The target is ferrous iron transport protein A from Alphaproteobacteria.

Target sequence: MKLHELLPGRVARVRGVDPASTELEAKLREVGFSEGDEVEMLTRGPFGGRTLAVRLNRTIIALRAPEAALVEVEPV

Starting nanobody, numbered sequentially along the chain: DVQLVESGGGLVNPGGSLRLSCAASGRTLSDDVVGWFRQAPGKEREFVVAIFDDGGSFDAVSLEGRFTISRDNAKNTVYLQINSLRPEDTAVYYCASGKMRRIDEGTLVIRFDYWGQGTLVTVSS

Predicted starting complex, target first:
Amino acid sequence: MKLHELLPGRVARVRGVDPASTELEAKLREVGFSEGDEVEMLTRGPFGGRTLAVRLNRTIIALRAPEAALVEVEPV
Amino acid sequence: DVQLVESGGGLVNPGGSLRLSCAASGRTLSDDVVGWFRQAPGKEREFVVAIFDDGGSFDAVSLEGRFTISRDNAKNTVYLQINSLRPEDTAVYYCASGKMRRIDEGTLVIRFDYWGQGTLVTVSS
């Protein structure tokens, strides 16, 4: 499934990042998405629009849903 | 050296309330994002609530608004008010601080680089 589909309060494991855009993949890797890491869905819309906040290890990342859709996850 | 020290943990009855404190030295919390995390036995550390340097806050939706964060900059201290305590709230509660970094207009990263040792909250039956 895609990260933006993860419901609030649920945890998933990162399985990959879509390489279709080199720039977007590099950005998602820079903020910390890496295969095998757990990601927790915290909330939607805290910063407006189609934004989500997720916990990735000891980091909180807020990003737009279209970019979250580039992150493949597997429910834990 | 930077130190975050949590206090105020203890044993409480279900339905009760508790206020935790996080006092900092070696770093000014007023310029940070400060968060509370918790870790129940056998579970991963989970996010509870955070307060931004401008006073805005956000919490994990699953906690149903029972957790309120506040800041006292004169004391370099952040508080967590926990209401309507339930047995599932039993955990070690950690204070953490870090800086918000804006990557672009739609992306923020908060990396929590400084952590306290934690304070235990036990909710009995």

All structures and binding effects described here are computed predictions, not measurements.

The first design carries T107I, in CDR3, and is predicted to bind better than its parent, the starting nanobody. The binder's Thr107 lies against the target's Lys27 and hydrogen-bonds to it. Ile107 gives that up and packs on the target's Leu28, Leu63 and Glu67, where helices meet a strand. This partly hydrophobic site probably suits an aliphatic side chain better than a hydroxyl.

Other contacts shift too. The binder's Phe58, Val61 and Met100 reach the target's Pro46, Pro8 and Phe47, respectively, while Val61 leaves Thr43. The binder's Glu44 moves away from the target's like-charged Glu38, and its Phe112 loses a backbone hydrogen bond to the target's Arg58. This design becomes the parent.

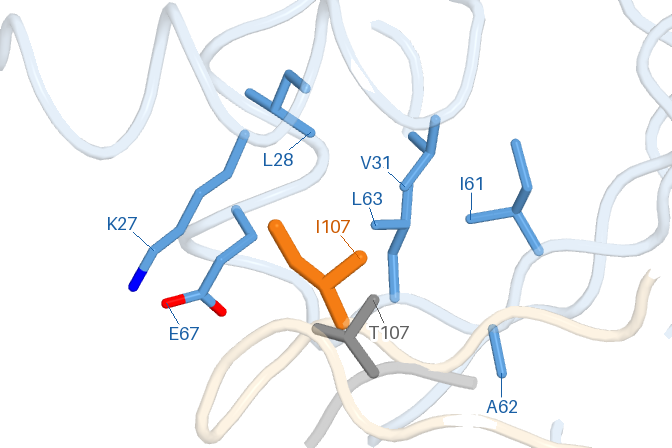
T107I, with the old side chain in gray, the new one in orange and target residues, including Lys27, Leu28, Leu63 and Glu67, in blue. Each close-up shows one of several predicted models, with close polar atoms joined by dashes; the discussion ignores those that don't recur across predictions.

The I110L variant is predicted to bind far less tightly than the parent. In CDR3, Ile110 packs on the target's strand residue Ile60 and pairs with its backbone, and Leu110 does both as well. The binder's Leu108 gains packing on the target's Ala62, while its Phe58 loses the target's Pro46. These small changes hardly explain so large a drop, though β-branched isoleucine may hold a strand conformation better. Ile110 stays.

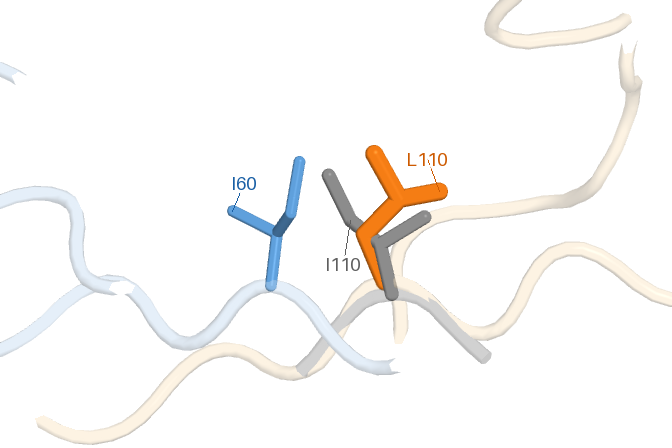
I110L beside the target's Ile60.

The predicted consequence of F112H, also in CDR3, is weakened binding. Phe112 rests on the target's Ile60, which the smaller, more polar histidine only grazes. The binder's Val61 regains the target's Thr43, but its framework Trp115 comes off the target's Arg58. Poorer hydrophobic cover over Ile60 is the likely cost, and the mutation is dropped.

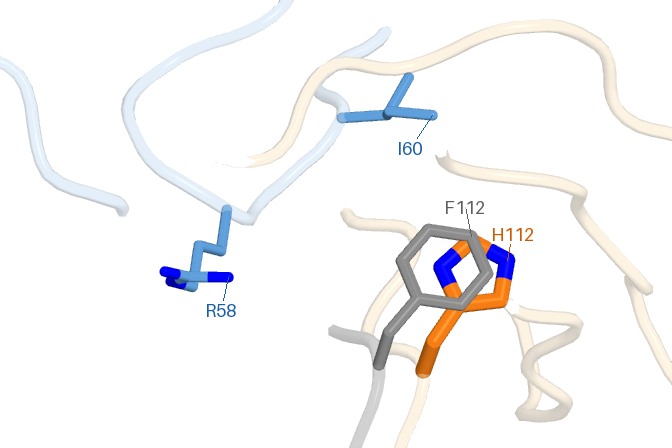
F112H with the target's Arg58 and Ile60.

With I110W in place, predicted binding falls sharply. Trp110 keeps isoleucine's packing and backbone bond with the target's Ile60 and extends to the target's Phe47 and Ala62. Elsewhere, the binder's Phe58 and Met100 lose the target's Pro46 and Phe47, and its Val61 loses a backbone hydrogen bond to the target's Leu42. The indole seems to win its contacts by displacing its neighbors. As leucine also fares badly, the position probably needs isoleucine's particular shape, and the parent is kept.

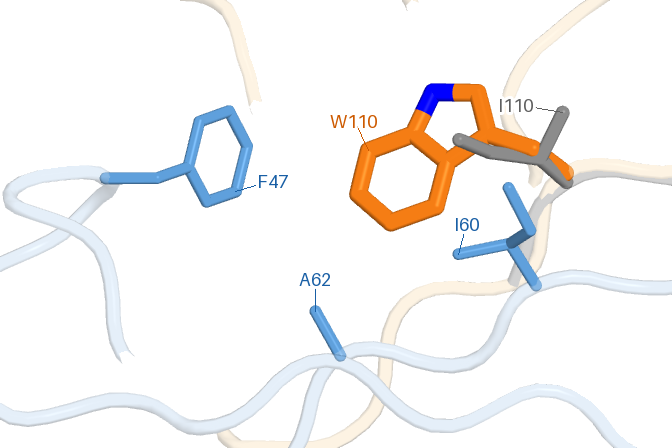
I110W among the target's Phe47, Ile60 and Ala62.

Against the parent, D104R/I110K is predicted to be far worse. The model cannot place this design reliably, so only the old contacts offer clues. In CDR3, Asp104 forms a salt bridge with the target's Lys27, although it also lies near the like-charged Glu67. Arginine would turn that bridge into a repulsion, and Lys110 would put a charge against the target's hydrophobic Ile60. Either could be responsible, and neither is kept.

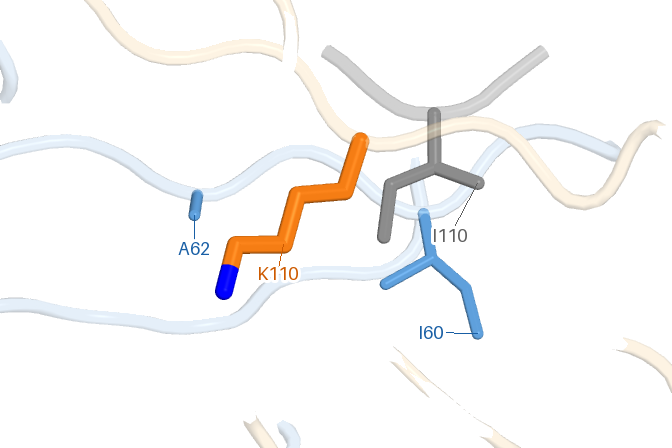
I110K with the target's Ile60 and Ala62.

The F58L/V109P variant is expected to bind much less tightly than the parent. In CDR2, Phe58 spans the target's Thr43, Pro46, Ala53 and Ile60, whereas Leu58 reaches only Leu42 and Ala53. In CDR3, Pro109 touches the target's Val31 just as valine does. The binder's Ile107 also gains Val31, but its Leu108 and Trp115 lose the target's Phe47 and Arg58. Removing the broad ring and constraining a backbone between paired residues are both plausible costs, which this design cannot separate. Both mutations are discarded.

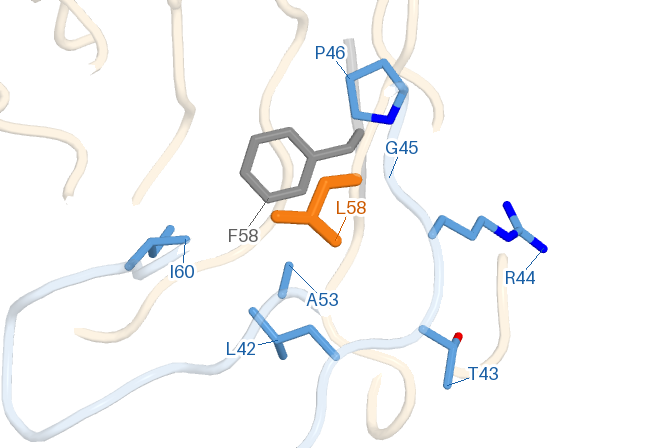
F58L with target residues including Leu42, Thr43, Pro46, Ala53 and Ile60.

The computed consequence of F112E is greatly weakened binding. No dependable pose emerges to show where the glutamate goes. The target's Arg58 is nearby and might seem a partner for an acid, but what the binder's Phe112 covers is the target's Ile60. As with histidine, the loss of a nonpolar ring there probably matters most. Phe112 remains.

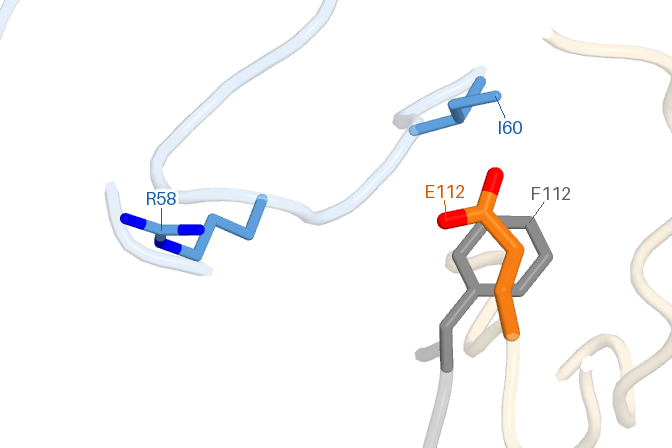
F112E near the target's Arg58 and Ile60.

With L108P in place, predicted binding drops steeply. Leu108, in CDR3, packs on the target's Phe47 and makes a backbone hydrogen bond with its Ala62, while the proline design has no trustworthy pose. Proline lacks an amide hydrogen and restricts the backbone, so it probably disrupts the pairing with the target's strand. The parent is unchanged.

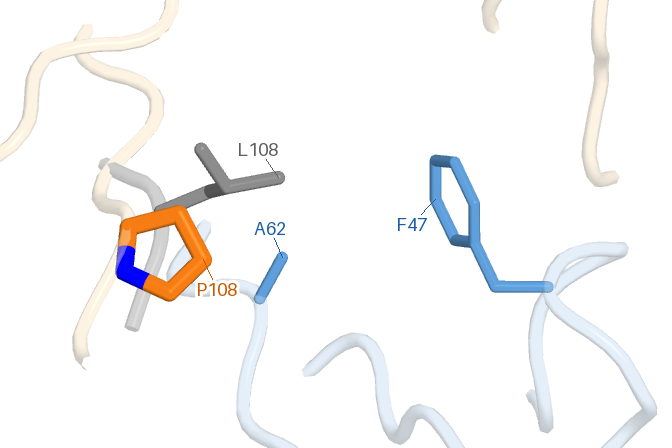
L108P with the target's Phe47 and Ala62.

Compared with the parent, F58W/L108P is predicted to be far worse. Again the model finds no reliable arrangement, so it is unclear whether Trp58 could cover the target's Thr43, Pro46, Ala53 and Ile60 as phenylalanine does. L108P alone already causes a large loss, so this design says little about tryptophan at 58. Neither mutation is carried forward.

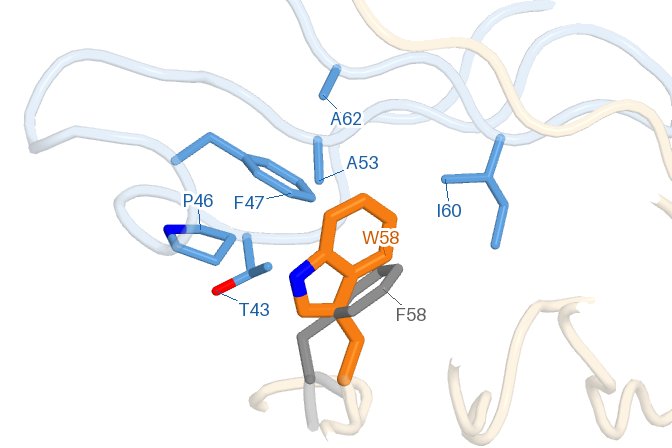
F58W with target residues including Thr43, Pro46, Ala53 and Ile60.

The G56R variant is predicted to bind more tightly than the parent. Gly56, in CDR2, has no consistent contact with the target, and Arg56 just brushes the target's loop residues Pro46 and Phe47. So light a touch does not fully explain the gain. The long side chain may extend the edge of the interface, or replacing glycine may steady CDR2. G56R joins T107I in the new parent.

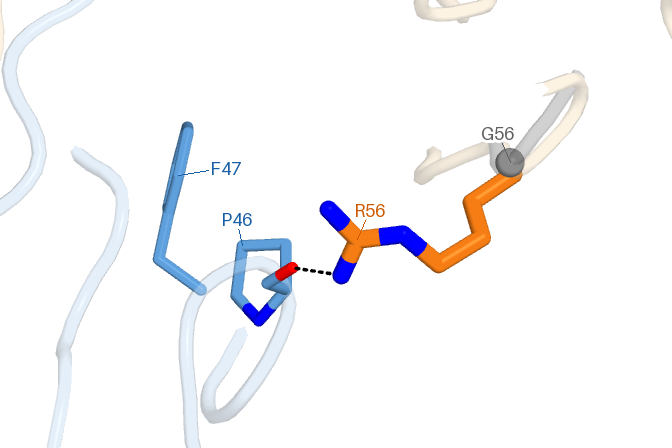
G56R beside the target's Pro46 and Phe47.

The expected consequence of D104N/R111H, both in CDR3, is weaker binding. Neutral Asn104 gives up aspartate's salt bridge and packing with the target's Lys27, and only skims Leu24 and Lys27. His111 exchanges arginine's hydrogen bond to the backbone of the target's Glu30 for one to Thr59. The lost salt bridge may outweigh relief from the charge of the target's Glu67, but neither mutation is tested alone. Both are set aside.

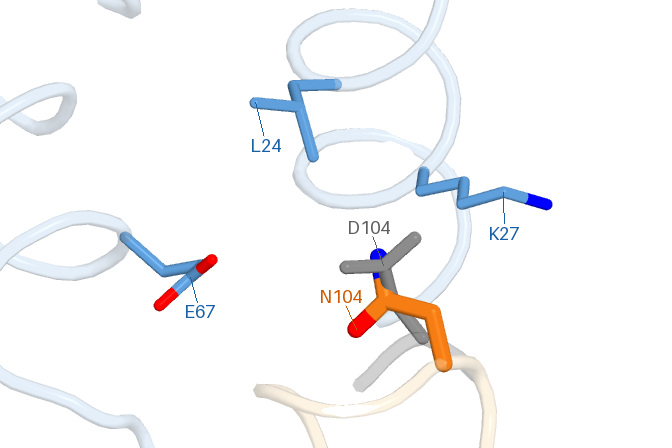
D104N with the target's Leu24, Lys27 and Glu67.

With I107E in place, modelled binding falls a long way. The binder's Ile107 fits against the target's Leu28, Leu63 and Glu67, and the glutamate design yields no credible pose. A carboxylate here would probably lose water among leucines while facing another acid. That agrees with the earlier preference for isoleucine over threonine, and Ile107 stays.

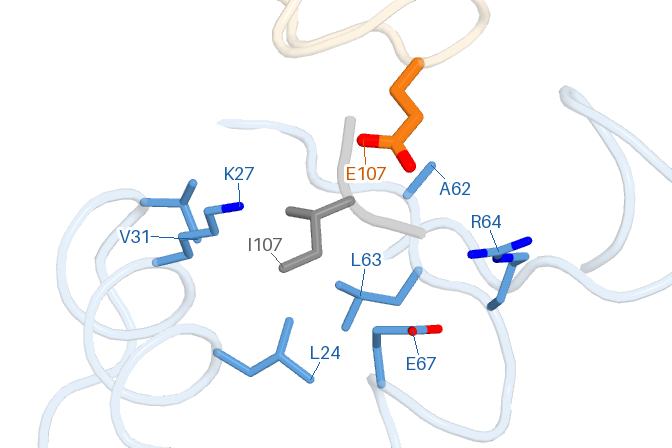
I107E laid onto the earlier design's pose, with target residues including Lys27, Val31, Leu63 and Glu67.

Relative to the parent, F52S is predicted to be far worse. The binder's Phe52, in CDR2, packs against the target's Phe47, whereas Ser52 makes no lasting contact. The binder's Glu105 gains packing and a salt bridge with the target's Arg64, yet this does not compensate. Contact between the aromatic rings appears to be worth more than the new charge pair, so Phe52 is retained.

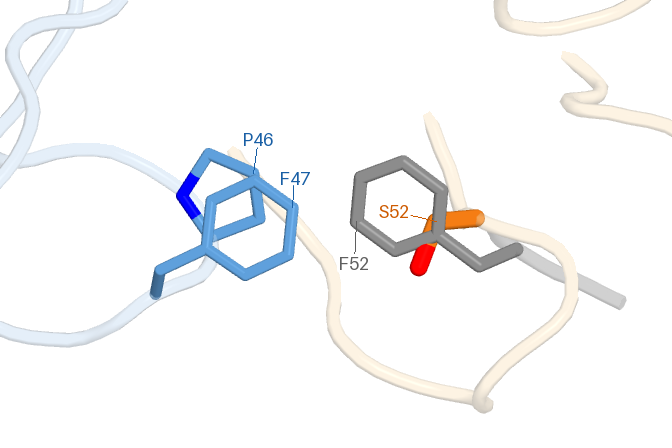
F52S with the target's Pro46 and Phe47.

The L108I variant is predicted to bind about as tightly as the parent. Ile108 reproduces leucine's packing on the target's Phe47 and its backbone hydrogen bond with the target's Ala62. Unlike position 110, this site accepts either isomer, which suggests that nonpolar character and an intact backbone matter more than branching. With no gain, the parent keeps Leu108.

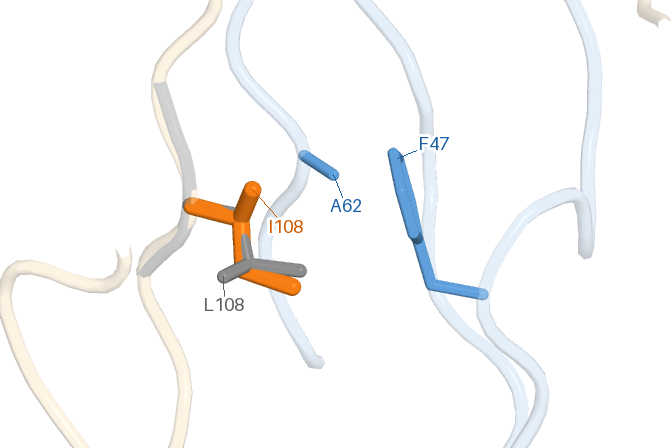
L108I with the target's Phe47 and Ala62.

The predicted consequence of E105F/G106E, in CDR3, is much weaker binding. Glu105 has only marginal contact with the target's Arg64, and Phe105 finds no stable partner. Gly106 makes a backbone hydrogen bond with Arg64. Glu106 trades it for a salt bridge and packs on the target's Arg64 and Glu67, bringing its own charge close to that acid. The binder's Asp104 and Ile107 both move off Glu67. The loop may need glycine's flexibility to seat itself, although Phe105 could share the blame. Neither mutation is adopted.

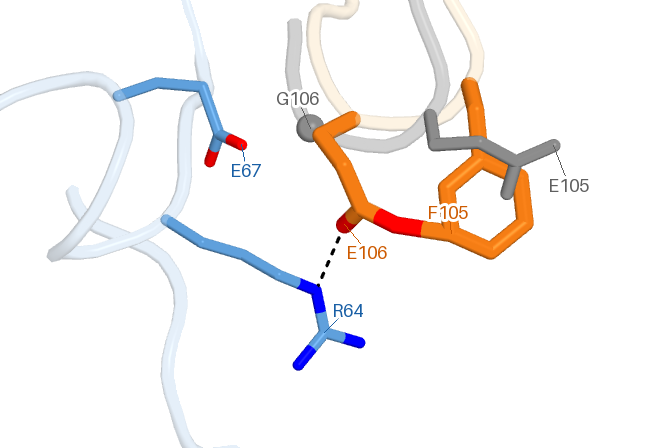
E105F/G106E with the target's Arg64 and Glu67.

With L108W/R111W in place, predicted binding rises. Trp108 preserves the backbone bond to the target's Ala62 and widens leucine's packing from the target's Phe47 to Ala62 and Arg64 as well. Trp111 gives up arginine's hydrogen bond to the backbone of the target's Glu30 and lies on Thr59. Both indoles plausibly bury more surface along the target's strand and, unlike Trp110, they cost no contacts elsewhere. The gain cannot be assigned to either alone, and both enter the parent.

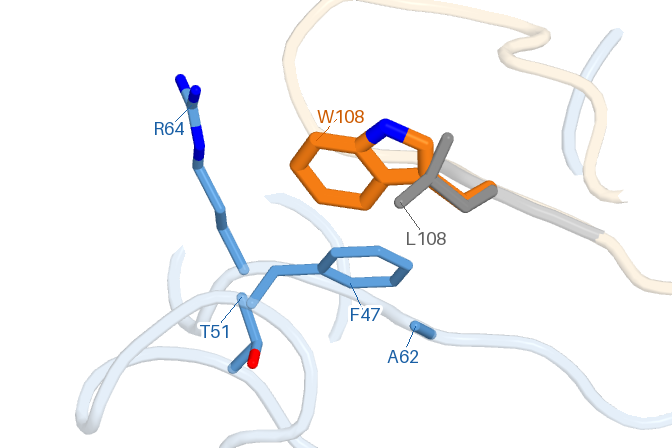
L108W with the target's Phe47, Thr51, Ala62 and Arg64.

Against this parent, F112L is predicted to be far worse. Where Phe112 packs on the target's Ile60, leucine makes only glancing contact with Arg58 and Ile60, and the binder's Val61 slips off the target's Thr43. Hydrophobicity alone thus seems insufficient. Taken with histidine and glutamate, the result points to a need for a large, nonpolar ring, and Phe112 stays.

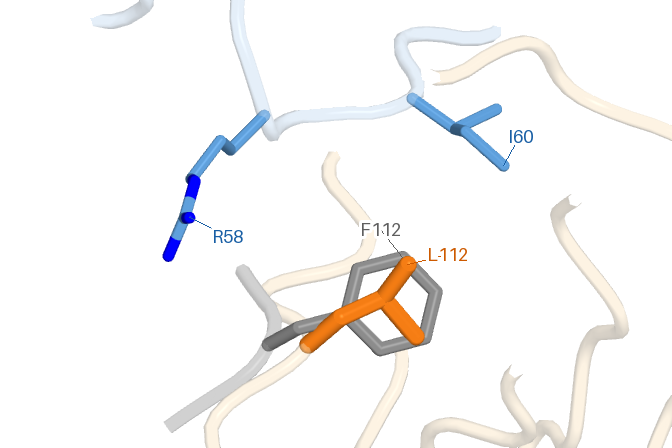
F112L with the target's Arg58 and Ile60.

The D59Y variant is expected to bind far less tightly than the parent. Asp59, in CDR2, sits at the fringe of the target's Leu42 and Thr43, and Tyr59 only brushes Leu42. The clearer change is at the binder's Val61, which loses its backbone hydrogen bond to Leu42 and its packing on Thr43. The bulky ring probably shifts this stretch of the binder without adding useful contact. The mutation is not kept.

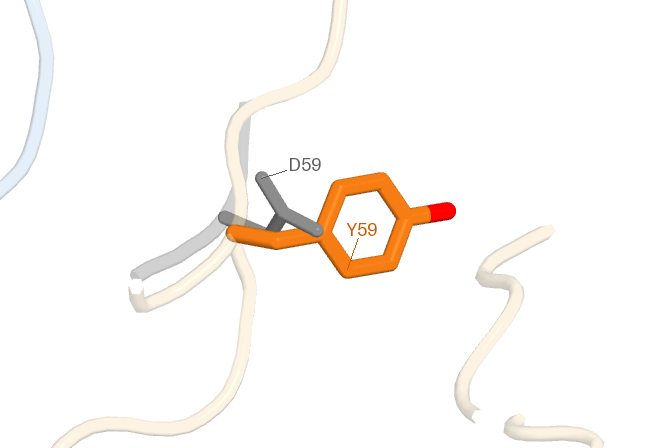
D59Y, with no target residue close enough to be drawn.

The best design overall is G56R/T107I/L108W/R111W. It is predicted to bind far better than the starting nanobody, with a confidently modelled interface in which the binder's Arg56 hydrogen-bonds to the backbone of the target's Pro46.

Final sequence: DVQLVESGGGLVNPGGSLRLSCAASGRTLSDDVVGWFRQAPGKEREFVVAIFDDGRSFDAVSLEGRFTISRDNAKNTVYLQINSLRPEDTAVYYCASGKMRRIDEGIWVIWFDYWGQGTLVTVSS

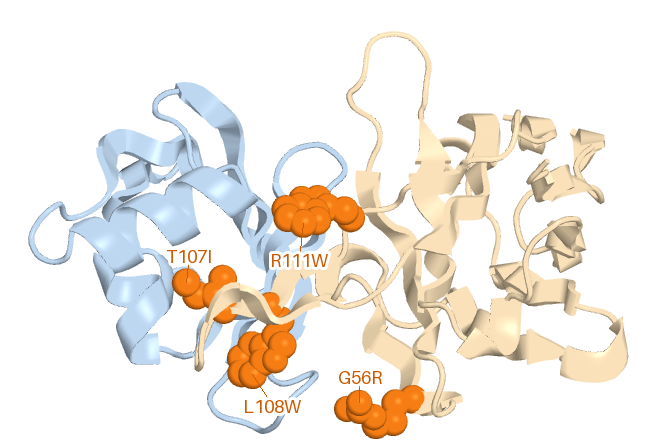
The whole final complex, with the target in pale blue, the binder in pale orange and the side chains that differ from the start as orange spheres.

The predictions favor a binder whose CDR3 runs along the target's strand, with residues 110, 108 and 106 making backbone hydrogen bonds to the target's Ile60, Ala62 and Arg64. Around the target's Ile60, they favor isoleucine specifically at binder position 110 and phenylalanine at 112. The target's Phe47 calls for the binder's Phe52 and a hydrophobic residue at 108, where leucine and isoleucine are equivalent and tryptophan does better when paired with Trp111 over the target's Thr59. The site at the target's Leu28 and Leu63 prefers isoleucine at 107 to a polar residue, and arginine improves on glycine at 56, beside the target's Pro46.

The binder's Asp104, opposite the target's Lys27, also seems worth keeping, as do its Phe58 and Gly106, although each was changed only alongside another mutation. The predictions argue against proline at 108, acids at 107 or 112, and bulk at 59 or 110 that disturbs the binder's Val61 where it pairs with the target's Leu42. New salt bridges to the target's Arg64 do not rescue designs that give up aromatic packing or backbone pairing.